The target was NCS13_1_0901, a small UPF0235 family protein from an unclassified Neochlamydia. Its binding site spanned several strands, their neighboring loops and a C-terminal helix, and offered a mix of aromatic, aliphatic and charged side chains.

Target sequence: MFKSNLAPIYLPIKVVLKAKKSEIAGWENDRLRIRLSAIPEKGLANDELLRLLSITLGIPKTSLQIVQGKTARLKIVRIEGLSPQTLHHILLSK

The starting binder was a 124-residue nanobody: QWQLVESGGGLVQAGGSLRLSCTASGRLFSLTVVGWYRQTAGNEREWVAYIIGEIITEYADSVKGRFTISRDNAKNTVYLQMNSLKPEDTAVYYCAAMKLFLRNPEDYKNYHSWGQGTPVTVSS

The predicted pose of the binder on its target:
Amino acid sequence: MFKSNLAPIYLPIKVVLKAKKSEIAGWENDRLRIRLSAIPEKGLANDELLRLLSITLGIPKTSLQIVQGKTARLKIVRIEGLSPQTLHHILLSK
Amino acid sequence: QWQLVESGGGLVQAGGSLRLSCTASGRLFSLTVVGWYRQTAGNEREWVAYIIGEIITEYADSVKGRFTISRDNAKNTVYLQMNSLKPEDTAVYYCAAMKLFLRNPEDYKNYHSWGQGTPVTVSS
Repeated sequence: MFKSNLAPIYLPIKVVLKAKKSEIAGWENDRLRIRLSAIPEKGLANDELLRLLSITLGIPKTSLQIVQGKTARLKIVRIEGLSPQTLHHILLSK
Repeated sequence: QWQLVESGGGLVQAGGSLRLSCTASGRLFSLTVVGWYRQTAGNEREWVAYIIGEIITEYADSVKGRFTISRDNAKNTVYLQMNSLKPEDTAVYYCAAMKLFLRNPEDYKNYHSWGQGTPVTVSS
């Protein structure tokens, strides 16, 4: 399996739990607001977050890693395998 | 915008150590990226390391295990501890800062605040 030549990009996130559905809710102060329906239990919210981002960005979950804020609402996710142009297109066009 | 001032450069023998400092004129936020770059004559600036906030660090392969980047928010200062220096580390070292917003921290073109540079010479 070949490793991507693209340098990682970092996505700052603000999580809101106990939502009716899991969704990307737009930008606030340089953070992407994400609503999650998961119960805040032993990493279920974090797994749901990474699954939602994987689907949204069209990349495997293994290309995503929470590198800051694993137990906090303010998180930073490291993204591998996407160009800045593709990332901007997906997230800023939503 | 930050005004950035580097210090700590100089002449050192191979195998030696130096600590570079990058002091910012204003507050460094949790989403502020500070990067260290180096440049030799006739070449583009080469990425060395970056730190995002206080915890997220990355290093170029050529310096991994020898260099350590850290941040002291009370002093608005980022440090680059350079150990086991080699002659090929000889360059002018620059610090740079940007806000983290969907940009590649390794790409020097994304940084809009730069220091003046501090020369480092490693003799054999």

All structures and binding changes here were computed predictions, not measurements. Residues are numbered sequentially along each chain, not by an antibody scheme. Each mutant was made from the working design, the best one so far, and its swaps were carried forward only if it ranked higher.

The first mutant carried L102I in CDR3. Leu102 lay against target Trp27, Leu87, His88 and Leu92, with a backbone hydrogen bond to His88. Versus the working design, the mutant was predicted to bind more weakly. It had no reliable pose, but branching next to the backbone may have fitted this hydrophobic patch less well.

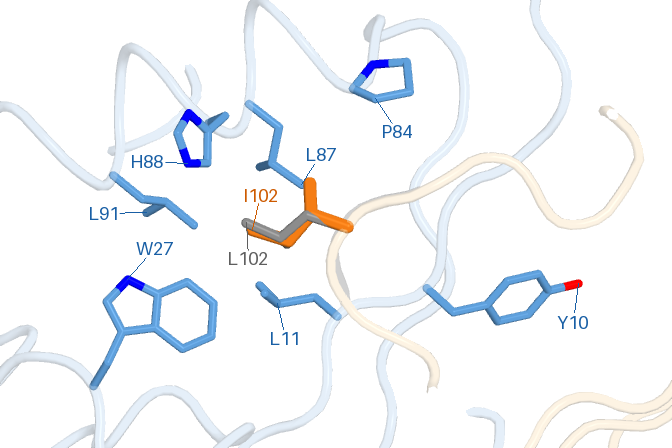
L102I is shown near target Trp27, Leu87 and His88, with the old side chain gray, the new one orange and target residues blue. Here and below, any dashes link polar atoms that lie close in one sampled model; only those that persist from model to model count as bonds in the text.

In I55S+L100T, CDR2's Ile55 had grazed target Gln68, while CDR3's Leu100 had rested on target Tyr10 and Pro12. The predicted effect on binding was strongly detrimental. The new contacts were uncertain. Lost nonpolar cover at position 100 seemed the likelier cause, though neither swap was tried alone.

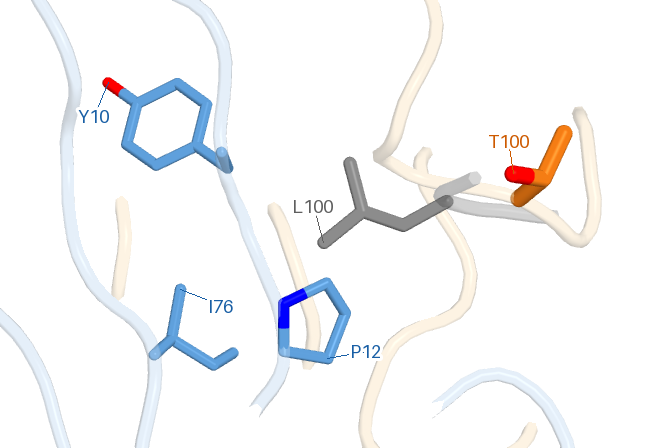
L100T is overlaid on the earlier design's pose, beside target Tyr10, Pro12 and Ile76.

L31F changed a CDR1 leucine that sat against target Pro12 and Arg31. With this swap applied, binding was expected to weaken greatly. The mutant could not be placed with confidence, and the rigid ring may have needed more room than those neighbors allowed.

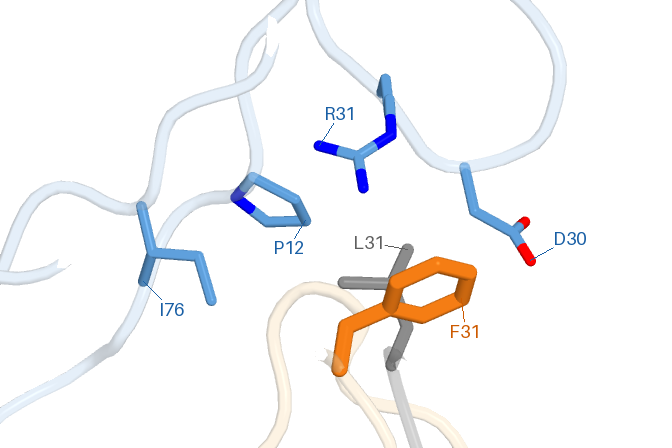
L31F is shown with target Pro12, Asp30, Arg31 and Ile76.

Y50L+I55Q altered two CDR2 residues. Tyr50 both packed against and hydrogen-bonded to target Tyr10, and Ile55 brushed target Gln68. Incorporating the pair sharply reduced predicted affinity, and no dependable structure emerged. Leucine has neither the ring nor the hydroxyl of tyrosine, a plausible cause, although I55Q could have contributed.

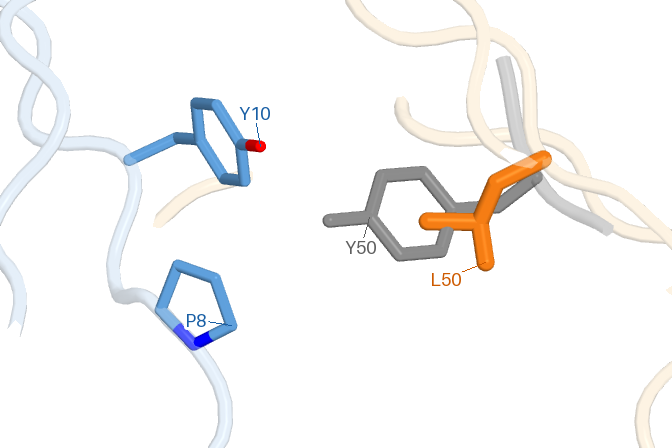
Y50L appears beside target Pro8 and Tyr10.

Y50W exchanged that same partner of target Tyr10 on its own. The binder bearing it was modelled to engage the target far less tightly than the working design. Its pose was unresolved, but an aromatic ring was apparently not enough: tryptophan is larger and puts its hydrogen-bond donor elsewhere.

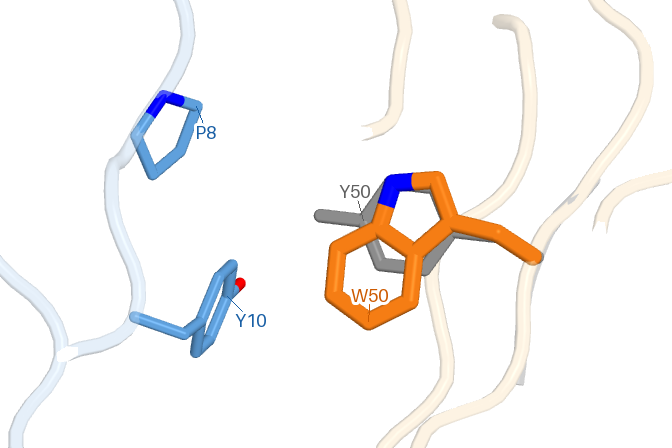
Y50W appears beside target Pro8 and Tyr10.

L31E+L102Y replaced two binder leucines, one on target Pro12 and Arg31, the other on target Trp27 and the helix. The predicted outcome was a large loss of affinity, with no trustworthy contacts to inspect. Both swaps put polar groups where nonpolar side chains had packed, and any attraction between glutamate and Arg31 seemingly did not compensate.

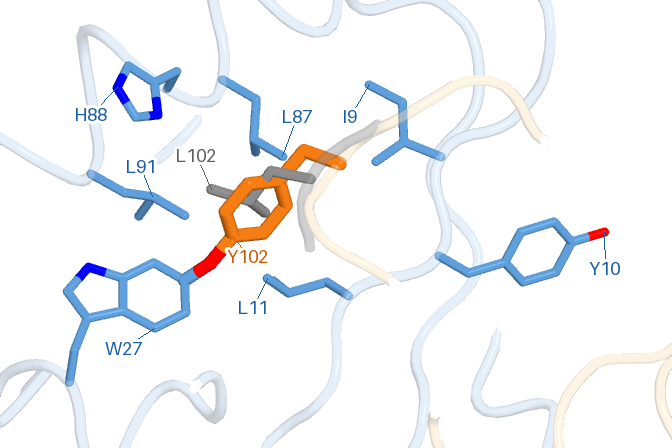
L102Y is drawn among target Trp27, Leu87, His88 and Leu91.

L31I+Y50F changed the binder's leucine beside target Pro12 and Arg31 and its tyrosine bonded to target Tyr10. Against the working design, computed binding was weaker. The geometry stayed uncertain, so altered branching, the missing hydroxyl or both could have been responsible. Roughly preserving both sizes may explain why the loss was smaller than in earlier mutants at these positions.

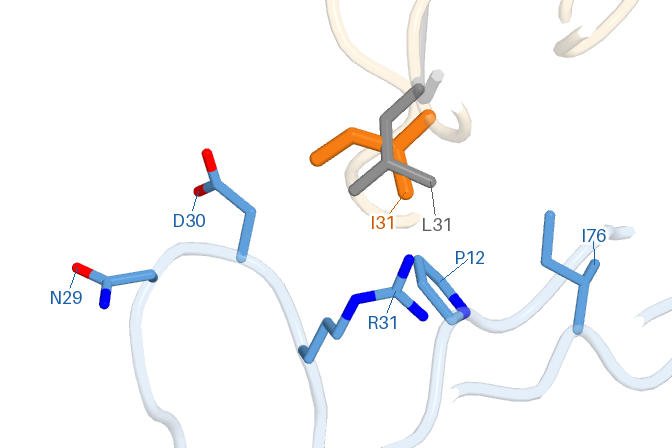
L31I is shown near target Pro12, Asp30 and Arg31.

L102F put a ring in place of the binder leucine that met target Trp27, Leu87, His88 and Leu92. Its modelled effect on binding was detrimental. No pose could be trusted, but together with L102I it suggested that this patch selected for shape as well as hydrophobicity.

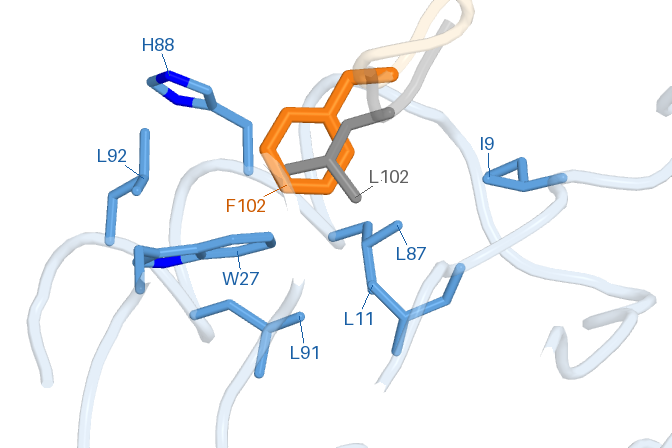
L102F is drawn with target Trp27, Leu87, His88 and Leu92.

S30A+E106D involved two light contacts, CDR1's Ser30 with target Arg31 and CDR3's Glu106 with target Ala7 and Pro8. With both swaps applied, binding was expected to weaken greatly. The mutant's placement was unclear, and such faint original contacts did not explain the loss.

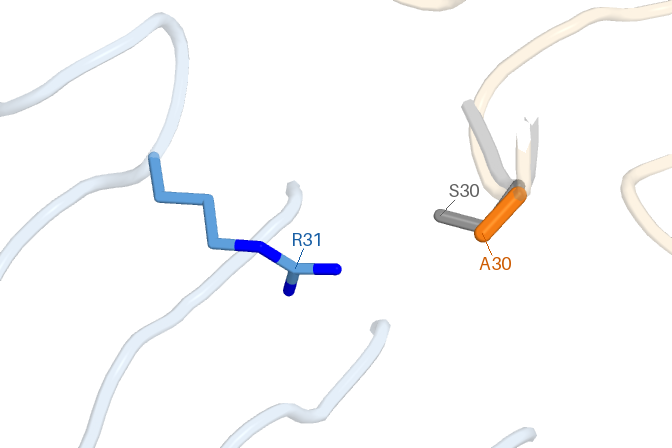
S30A appears next to target Arg31.

E106I changed only the binder glutamate near target Ala7 and Pro8. Incorporating it left predicted affinity about the same, and it was not kept. Isoleucine just reached Ala7, so the charge seemed dispensable. That cast suspicion on S30A in the previous pair, without clearing aspartate at 106.

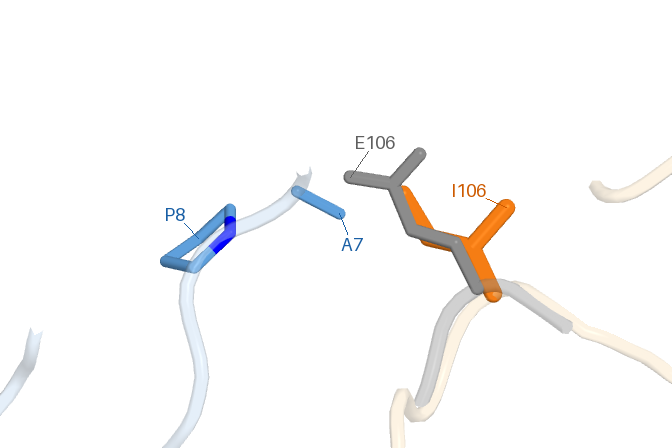
E106I appears next to target Ala7 and Pro8.

L31W placed tryptophan where the binder's leucine met target Pro12 and Arg31. This binder was predicted to engage the target far less tightly than the working design. It had no well-defined pose, and as with phenylalanine, excess bulk was a reasonable inference.

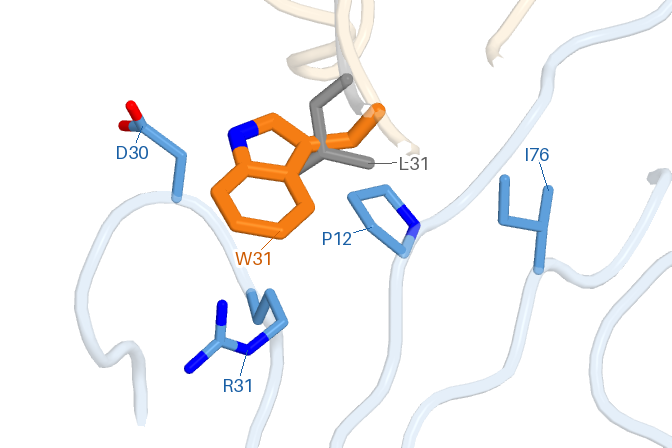
L31W is shown with target Pro12, Asp30, Arg31 and Ile76.

F101Y added a hydroxyl to the CDR3 ring that leaned on target Trp27. The predicted outcome was a loss of affinity. The new contacts could not be established, but the hydroxyl may have crowded its neighbors or been buried without a partner.

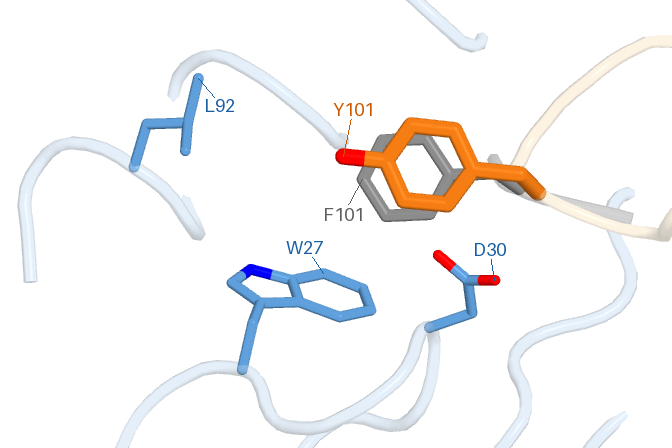
F101Y is drawn beside target Trp27, Asp30 and Leu92.

L31A shortened the binder side chain lying on target Pro12 and Arg31. Compared with the working design, the mutant was computed to bind much more weakly. No reliable arrangement was found, and a methyl group probably could not fill the space. Both smaller and larger residues had now fared worse than leucine here.

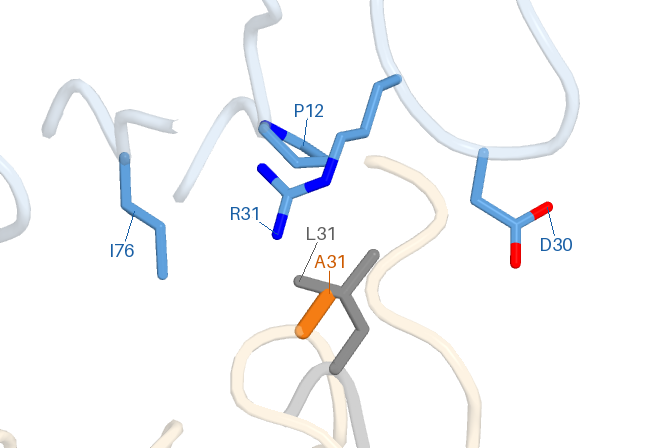
L31A is shown with target Pro12, Asp30, Arg31 and Ile76.

G53N gave a side chain to a CDR2 glycine that had no consistent target contact. The predicted effect on binding was strongly detrimental. The pose was uncertain and contacts offered no explanation, though the loop may have needed glycine's small size or backbone freedom.

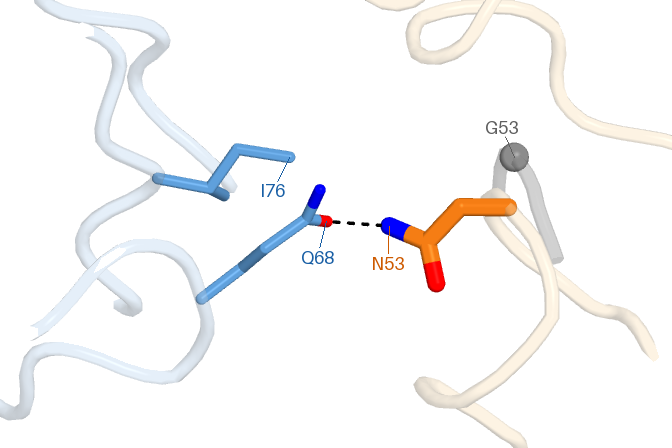
G53N appears near target Gln68 and Ile76.

R103Y replaced a CDR3 arginine that only skimmed target Ile9. With it applied, binding was expected to strengthen, and the mutant became the working design. Tyr103 packed against target His88. Elsewhere, binder Ile55 settled onto target Gln68 and binder Phe101 gained target Leu92. The ring probably gave the helix a better packing surface than the flexible, charged arginine had.

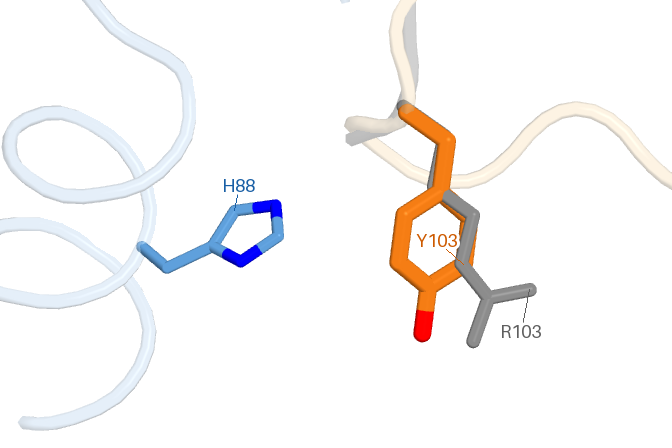
R103Y is drawn beside target His88.

N104S changed the adjacent CDR3 residue, which lightly touched target Ala7 and Pro8. Incorporating it boosted predicted affinity, so it joined R103Y in the working design. Ser104 touched the same residues just as lightly, leaving the gain unexplained by contacts. A smaller polar side chain may have suited the loop's shape.

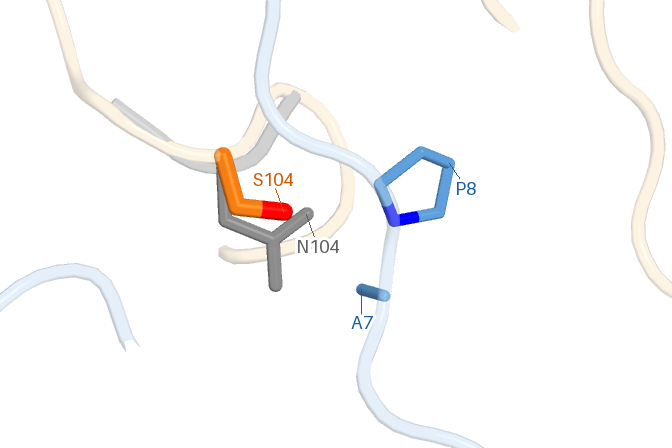
N104S appears next to target Ala7 and Pro8.

F101G+Y108A removed two CDR3 rings. Phe101 by then lay against target Trp27, Asp30 and Leu92, while Tyr108 had no persistent target contact. The binder bearing both swaps was predicted to engage the target more tightly than the working design, and replaced it. Gly101 only grazed target Ile9 and Tyr10, Ala108 still made no steady contact, and binder Leu102 gained target Leu91. Less bulk or more flexibility may have let Leu102 sit more fully on the helix, but neither swap could be credited alone.

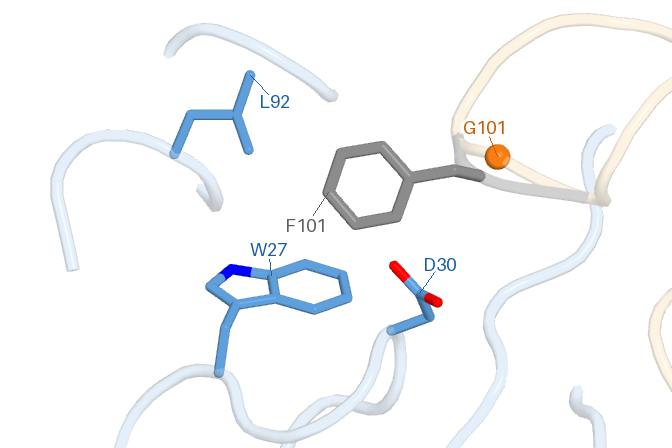
F101G is drawn with target Trp27, Asp30 and Leu92.

The best design overall carried F101G+R103Y+N104S+Y108A. It ranked far above the start, and its interface was predicted with confidence.

Final sequence: QWQLVESGGGLVQAGGSLRLSCTASGRLFSLTVVGWYRQTAGNEREWVAYIIGEIITEYADSVKGRFTISRDNAKNTVYLQMNSLKPEDTAVYYCAAMKLGLYSPEDAKNYHSWGQGTPVTVSS

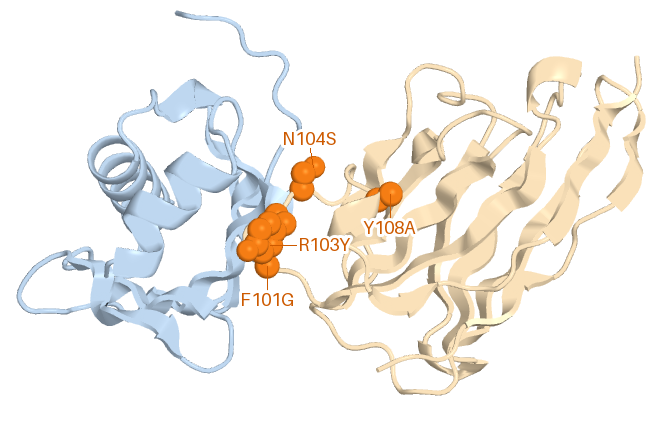
The final complex shows the target in pale blue and the binder in pale orange, with side chains that differ from the start as orange spheres.

The predictions favored a binder that covered both the strand surface around target Tyr10 and the patch between target Trp27 and the helix. Binder Tyr50, Ile52, Ile56, Leu100 and Pro105 surrounded Tyr10, with tyrosine at 50 supplying both a ring and a hydrogen bond. Leucine was the preferred shape at binder position 31, against target Pro12 and Arg31, and at 102, against Trp27 and the helix, where tyrosine at 103 added packing on target His88. Two salt bridges, binder Glu58 to target Arg78 and binder Lys99 to target Asp30, were present at start and finish but were never varied.

Around these contacts, the predictions favored small binder residues: glycine at 53, serine at 104, and glycine at 101 together with alanine at 108. Position 106 tolerated isoleucine. The changes to avoid were resizing or rebranching the leucines at 31 and 102, replacing Tyr50, and putting asparagine at 53 or tyrosine at 101. Binder Leu100 and Ser30 also looked worth preserving, though that evidence came only from paired swaps.